# An antibody Fv against a YbaB/EbfC family protein

Our target is a YbaB/EbfC family nucleoid-associated protein from Micromonosporaceae.

Target sequence: MATATDAMSDRIQELRVTVADGNGLVEVTIDSVGALVDLRLGQRVQRVAPDVVARTIMTTIALAKRQLADHAQEIIGDTLGTDSPAARAIAERVGQQLRDADPAAGDQGEQYGR

Starting Fv, with each chain numbered sequentially: VH: QVQLQESGPGLVKPSETLSLTCTVSGGSISYYYWSWIRQPPGKGLEWIGYINSGGNANYNPSLKSRVTISVDTSKKQFSLKLSSVTAADTAVYYCARLHNYSRSNYFDIWGQGTMVTVSS VL: QSALTQPASVSGSPGQSITISCTGTSSDIEDIDYVSWYQQHPGKAPKFMIYDVSKRASGVSNRFSGSKSGNTASLTISGLQAEDEADYYCSSYGRFMRLAFGGGTKLTVL

Predicted starting complex, target first:
């Protein structure tokens, strides 16, 4: 159990997620704690208002954080079993932490309306 | 063990919409990207696009104006619609699971493929 | 139109080693460090063989190896066998997570 938990923690800490916005504007990479470690902007940003680019960056980061949470849940399930109460508790805490750090997830209607 | 199965009409008339469904059995539909890839007879593979369970999609720019990929998480299905088809859209259509780890991208599980012919 | 260039065909005799190249030819291919390789026999779906240039998929023989130099990735098949006769495709991610396949290489075992 302790050795499996250590291996699970190492796998989660190594996670990186890259997500694109689907319109060729933004590509982001985040680390296991949701920190932005790479950001790429396409040439099309020159034809788009800066506020649209900023919102696209923020929504793309939010998409990456959701993908990261799903990744962590898969690793936890592989390690502890999907029916384990401990696995569910850990997965819920990790998912909530990533969602709490996501401004779009907290109040999405108002944020996208800007 | 995850398995993918394509389904849909094998014959589509010019100018109409090609519509295919991929059913995912085994494993979870969450986390992964789900992709469509096609191969005209005697030709190479062409990536069409992908989608994840949250609706984040990306498309081959050459097809983007005519393609829509959607997902139904409750049915564990994702679909392809390609509008205004011509004979050039005749191909075997594959669905595939795309792993996306940072910049690491690969299609590890493929459906068997379904032939779609565009003909009058 | 392909952003990744492969030779149309290669050939070798049983027991020999052959190499199939995959070269990024477009600014839309960011980094050949994430190339994957697929084997396709006639009438069959592609089979996942190699990812991240050199990592073998589960169950793939160590006769298959991958490498890169510059913006060219290579698939090497050692100890060539009749069953290796197939089409081989490379794939890489381009800018903004857009995927591309090479044009494919037909391997003939003489």
């Amino acid at each position: 159990m302790a050795t499996a938990t250590d291996a699970m923690s190492d796998r989660i800490q190594e996670l990186r997620v890259t997500v694109a916005d689907g319109n060729g504007l933004v590509e982001v990479t985040i680390d296991s704690v949701g920190a932005l470690v790479d950001l790429r902007l396409g040439q099309r940003v020159q034809r788009v208002a800066p506020d649209v680019v900023a919102r696209t960056i923020m929504t793309t980061i939010a998409l990456a954080k959701r993908q990261l949470a799903d990744h962590a849940q898969e690793i936890i399930g592989d390690t502890l079993g999907t029916d384990s109460p401990a696995a569910r508790a850990i997965a819920e805490r990790v998912g909530q932490q990533l969602r709490d750090a996501d401004p779009a997830a907290g109040d999405q209607g108002e944020q996208y309306g800007r | 063990q995850v398995q993918l199965q394509e389904s849909g009409p094998g014959l589509v008339k010019p100018s109409e919409t090609l519509s295919l469904t991929c059913t995912v059995s085994g494993g979870s539909i969450s986390y992964y990207y789900w992709s469509w890839i096609r191969q005209p007879p005697g030709k190479g593979l062409e990536w069409i696009g992908y989608i994840n369970s949250g609706g984040n999609a990306n498309y081959n720019p050459s097809l983007k104006s005519r393609v829509t990929i959607s997902v139904d998480t409750s049915k564990k299905q994702f679909s392809l619609k390609l509008s205004s088809v011509t004979a050039a859209d005749t191909a075997v259509y594959y669905c595939a699971r795309l792993h996306n780890y940072s910049r690491s991208n690969y299609f590890d599980i493929w459906g068997q493929g379904t032939m779609v012919t565009v003909s009058s | 139109q392909s952003a990744l260039t492969q030779p149309a065909s290669v050939s070798g005799s049983p027991g020999q080693s052959i190499t199939i190249s995959c070269t990024g030819t477009s600014s839309d291919i960011e980094d050949i460090d994430y190339v994957s390789w697929y084997q396709q026999h006639p009438g069959k779906a592609p089979k996942f063989m190699i990812y991240d240039v050199s990592k073998r998929a589960s169950g793939v023989s160590n006769r298959f190896s991958g490498s890169k130099s510059g913006n060219t990735a290579s698939l090497t098949i050692s100890g060539l066998q009749a069953e290796d006769e197939a089409d081989y495709y490379c794939s890489s991610y381009g800018r903004f997570m857009r995927l591309a396949f090479g044009g494919g290489t037909k391997l003939t075992v003489l």

All the structures and binding effects we discuss come from a prediction model, and none from a laboratory measurement.

## The target's strands and helix

We begin with H:S102→T, H:R103→G and L:R98→L, where H: and L: mark the antibody's heavy and light chains and unprefixed residues belong to the target. Relative to the starting baseline, these mutations are predicted to make a much poorer binder.

In the baseline, H:S102 in CDR-H3 pairs its backbone with R16 on a target strand, H:R103 forms a salt bridge with D38, and L:R98 only grazes N23 and G24. Glycine removes that salt bridge and may loosen the loop. But the model cannot place this mutant reliably, and we cannot separate the three mutations.

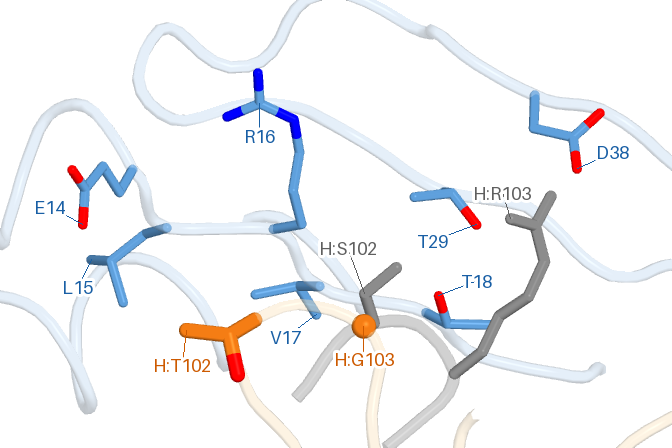
H:R103→G and H:S102→T near target R16, T18 and D38, with old side chains in gray, new ones in orange and target residues in blue. Each close-up shows one of several predicted models, with close polar atoms joined by dashes; the discussion ignores those that don't recur across predictions.

Next, take H:S30→R and H:Y31→I in CDR-H1. Together they favor binding in the prediction, and this mutant becomes the baseline.

H:S30 hardly reached D70 on the target's helix. Arginine forms a salt bridge with it and a hydrogen bond to Q73. Isoleucine keeps the tyrosine's packing on D70, H71 and E74, while giving up Q67 and the hydrogen bond to H71. Next door, H:Y32 loses its bond to E74. A long, positive side chain plausibly suits this acidic surface, although the credit belongs to the pair.

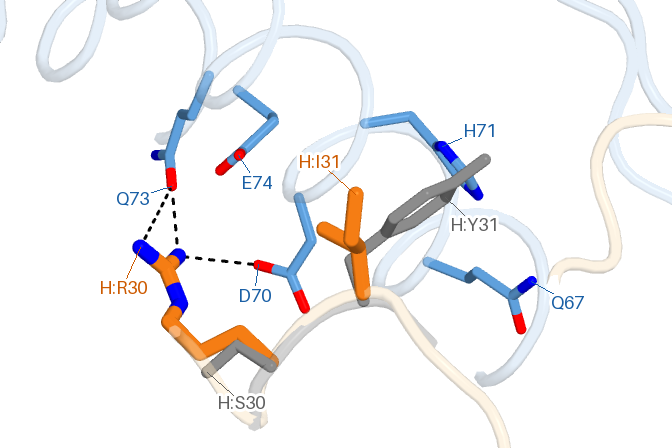
H:Y31→I and H:S30→R beside target Q67, D70, H71, Q73 and E74.

Now we combine H:I31→K, H:N56→L and L:F96→I. The model suggests that they leave affinity far lower than before.

H:I31 lay against the helix, H:N56 hydrogen-bonded to the backbone of A20, and L:F96 covered a patch including G24, V26 and L41. Three contact sites change at once, and without a dependable pose we cannot say which matters most.

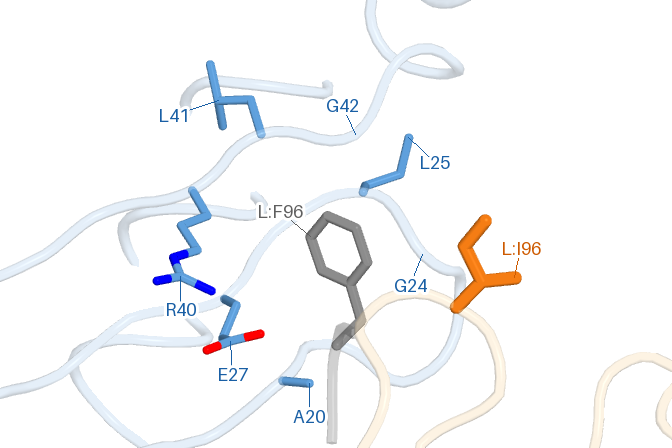
L:F96→I near target G24, E27, R40 and L41, with the mutant laid onto the baseline's pose.

What about H:S102→F alone? For predicted binding, it is roughly neutral, so we keep serine.

The serine's hydrogen bonds to R16 go, and the ring packs against R16 and T29. Meanwhile H:Y101 picks up a bond to the R16 backbone, and H:R103 loses one to T29. There is apparently room for bulk here, with gains and losses balancing.

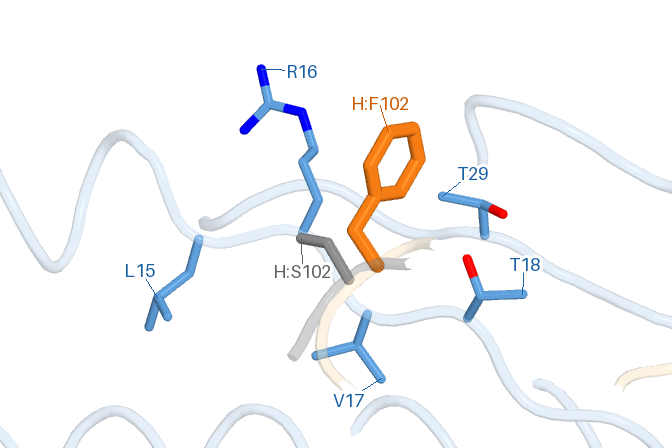
H:S102→F beside target R16, T18 and T29.

We turn to H:N56→L by itself, in CDR-H2. This mutant's predicted affinity decreases.

Asparagine both touched L63 and hydrogen-bonded to the backbone of A20. Leucine packs on V19 and L63 but has no polar group to offer that backbone. I infer that the hydrogen bond is worth more than the added hydrophobic contact, and its loss may also have hurt the earlier triple mutant.

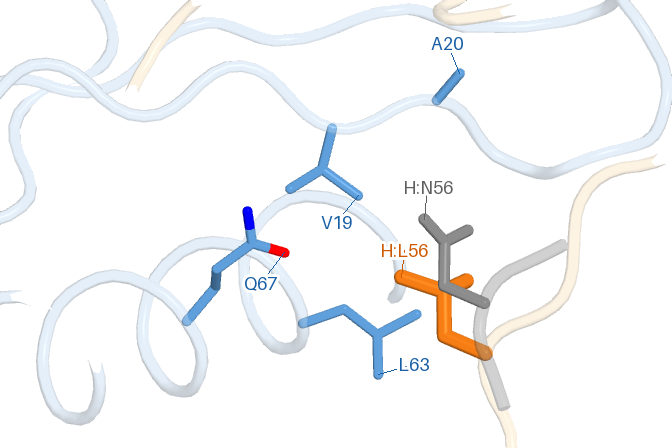
H:N56→L among target V19, A20, L63 and Q67.

## CDR-H3 and CDR-L3 across the sheet

Consider H:I51→L, H:N100→L and H:S102→T. Compared with the baseline, they make the Fv a poorer predicted binder.

Position H:51 has no stable contact either way. H:N100 brushed T18, Q67 and H71, and leucine holds on to none of them. H:T102 only skims the strand, without serine's backbone pairing to R16, and H:N56 loses its bond to A20. A looser grip along this strand may explain the result, though no single mutation can be blamed.

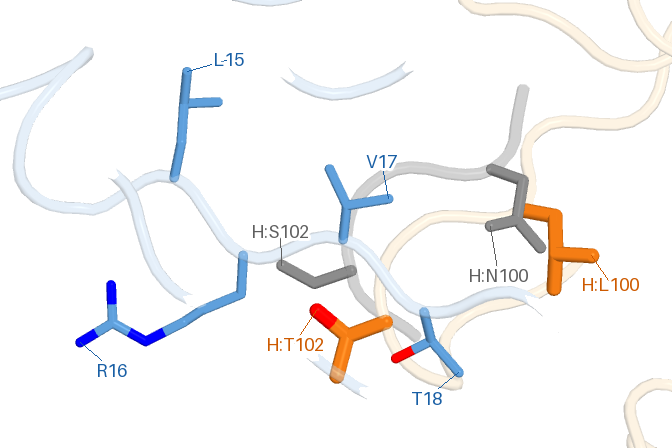
H:S102→T and H:N100→L along target L15, R16, V17 and T18.

Now H:S102→T comes with L:M97→S. In the model, this pair strongly disfavors binding.

The baseline has H:S102 bonded to R16, and L:M97 in CDR-L3 lying over T18 and A20. Serine is too short and polar to replace methionine's packing, so both ends of the strand may be disturbed. That remains an inference, since the mutant has no trustworthy pose.

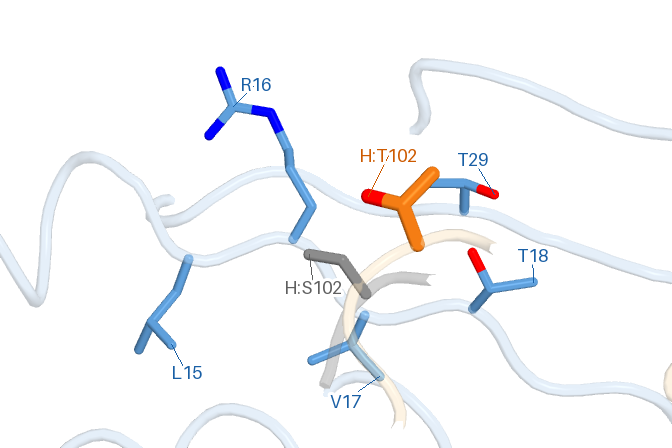
H:S102→T near target R16, T18 and T29.

Here is a single mutation, L:F96→D. The model suggests it leaves affinity far below the baseline's.

The ring rested on G24, V26, E27, R40, L41 and G42, with its backbone bonded to E27. Aspartate would put a small, charged group on a partly nonpolar patch, close to the like charge of E27. No convincing complex emerges, which suggests this position needs hydrophobic character.

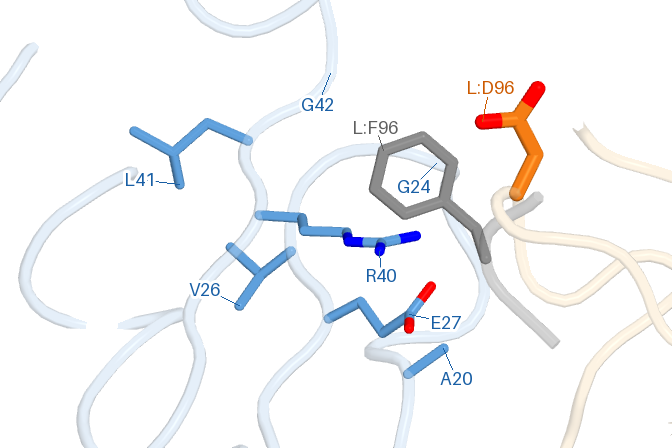
L:F96→D near target G24, V26, E27 and L41, with the mutant laid onto the baseline's pose.

Next come H:S102→T, L:Y93→K and L:F96→I. For predicted binding, the combination is beneficial, and we carry all three forward as the baseline.

L:Y93 had only a glancing contact with E27. Lysine forms a salt bridge there, despite the nearby positive charge of R40. L:I96 covers less than phenylalanine but keeps G24 and V26, and H:T102 makes backbone bonds to R16 and T18. The whole pose shifts: H:N100 now bonds to the T18 backbone, while H:R30 loses its salt bridge to D70 and H:K64 its bonds to G22 and N23.

Notice that the threonine and the isoleucine both appeared in poorer mutants. Their effect seems to depend on their partners. The lysine is the new ingredient, but we never see it alone.

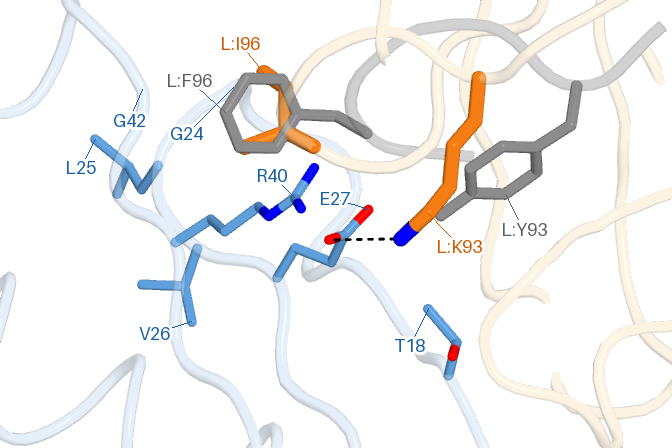
L:F96→I and L:Y93→K near target G24, V26, E27 and R40.

From here we try H:Y32→L, H:Y101→F and L:R98→S. The mutant's computed affinity drops sharply.

Both tyrosines packed on H71, and H:Y101 also touched V17 and Q67, where strand meets helix. L:R98 just brushed G24. We remove a ring, a second tyrosine's hydroxyl and a charge, and the model finds no reliable placement. The contacts cannot tell us which loss is responsible.

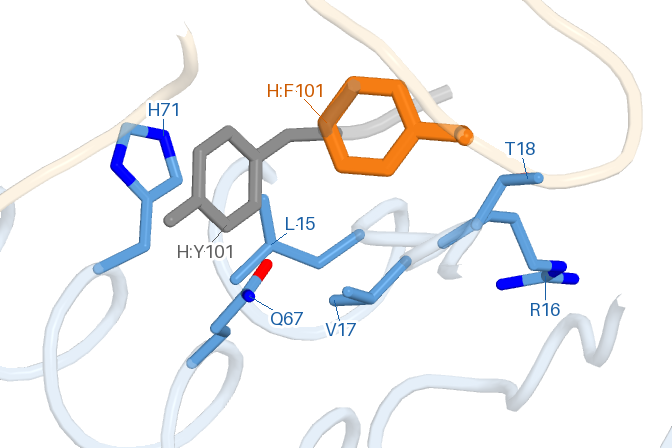
H:Y101→F near target V17, Q67 and H71, with the mutant laid onto the baseline's pose.

Now take H:N100→H with L:I96→D. Relative to the baseline, they are expected to make a far poorer binder.

H:N100 linked the T18 backbone to Q67 through hydrogen bonds, which a bulkier histidine might disrupt. L:I96 packed on G24 and V26. Again there is no settled pose. Aspartate at L:96 was enough to cause a large predicted loss earlier, so we learn little about the histidine.

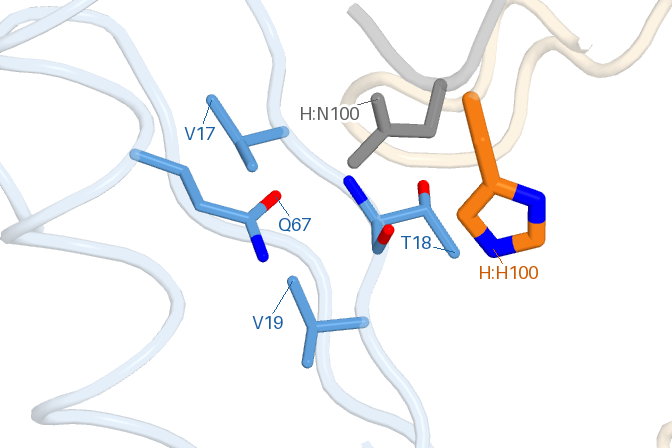
H:N100→H near target T18 and Q67, with the mutant laid onto the baseline's pose.

## Around T18, R16 and R40

Our next mutation is H:N105→F in CDR-H3. It favors binding in the model and joins the baseline.

Asparagine scarcely reached T18, whereas phenylalanine packs against it. On the helix, H:R30 recovers its salt bridge with D70 and H:I31 gains a backbone bond to H71, although H:N56 and H:Y101 give up some packing. This mutation comes alone, so it earns the credit. The ring probably fills space over the threonine and may help seat the Fv.

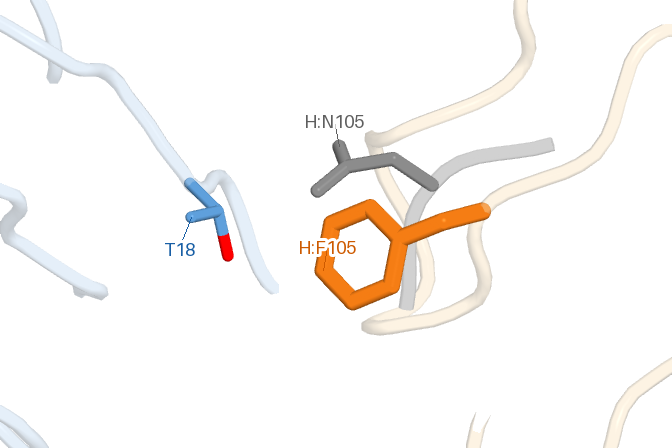
H:N105→F beside target T18.

We return to the strand edge with H:T102→N. The model suggests that affinity stays about where it was, and threonine remains.

Both residues pair their backbone with R16, and asparagine adds another bond to the R16 backbone. Elsewhere, hydrogen bonds to Q67 appear while H:R30 lets go of D70. As with phenylalanine here, the changes seem to cancel.

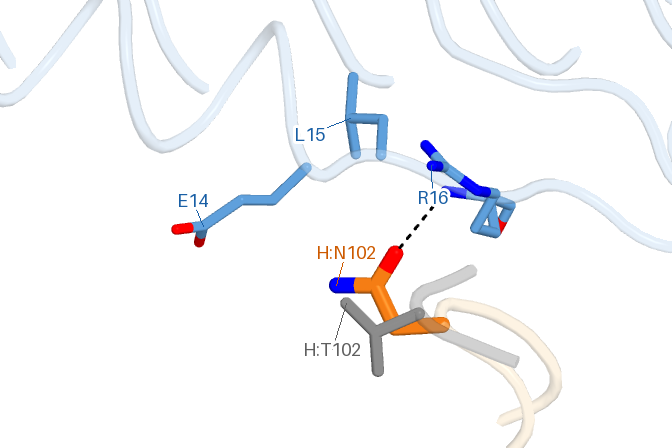
H:T102→N beside target E14, L15 and R16.

Now pair H:Y50→L with H:R103→H. For binding, this is predicted to be detrimental.

H:Y50 made only a marginal contact with A20, and leucine makes no lasting one. H:R103 paired with the R16 backbone and formed a salt bridge with D38. Histidine, shorter and mostly uncharged, keeps only packing on R16. Those losses are a plausible cause, consistent with the glycine mutant, but neither arginine replacement comes alone.

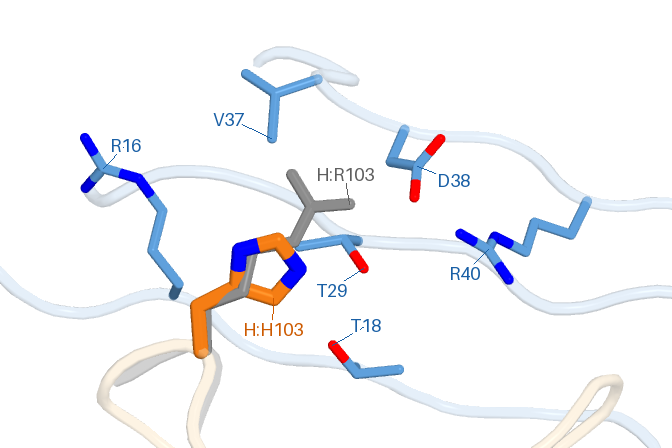
H:R103→H near target R16, D38 and R40.

In CDR-L1, we try L:E30→Y. This mutant's predicted affinity is essentially maintained, so the baseline stands.

Glutamate formed a salt bridge with R40, while tyrosine has no persistent contact, and L:M97 also loses some packing. The contacts do not explain why this costs so little. Perhaps the salt bridge is exposed to water and contributes only weakly.

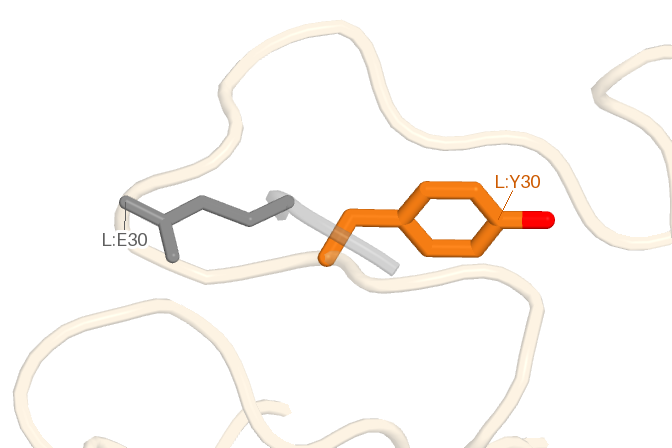
L:E30→Y, with the baseline laid onto the mutant's pose and no target residue close enough to be drawn.

## The interface as a whole

The best design carries H:S30→R, H:Y31→I, H:S102→T, H:N105→F, L:Y93→K and L:F96→I. It is predicted to bind far better than the starting Fv, and the model is confident in its interface.

Final Fv: VH: QVQLQESGPGLVKPSETLSLTCTVSGGSIRIYYWSWIRQPPGKGLEWIGYINSGGNANYNPSLKSRVTISVDTSKKQFSLKLSSVTAADTAVYYCARLHNYTRSFYFDIWGQGTMVTVSS VL: QSALTQPASVSGSPGQSITISCTGTSSDIEDIDYVSWYQQHPGKAPKFMIYDVSKRASGVSNRFSGSKSGNTASLTISGLQAEDEADYYCSSKGRIMRLAFGGGTKLTVL

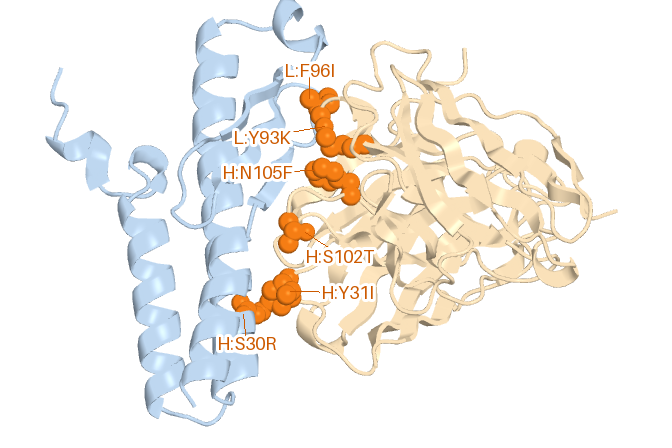
The final complex, with the target in pale blue, the binder in pale orange and side chains that differ from the start as orange spheres.

So what does this target want? Along the strand from R16 to A20, the predictions favor hydrogen bonds to its backbone, from H:N56 and from H:N100 through H:R103, with an aromatic ring at H:105 over T18. Position H:102 accepts varied side chains, depending on context.

They favor hydrophobic packing from L:96 on G24 and V26, by phenylalanine or isoleucine. The best design also keeps L:M97 over T18 and A20, and H:I31 and H:Y101 against H71. Positive side chains face the acidic sites: H:R30 at D70 and E74, H:R103 at D38, and L:K93 at E27. The evidence for these packing and charged partners comes mostly from combined mutations, and the L:E30 salt bridge looks dispensable.

The predictions argue most directly against aspartate at L:96 and leucine at H:56. More tentatively, they discourage shortening H:R103 or L:M97, or changing the tyrosines around H71 together.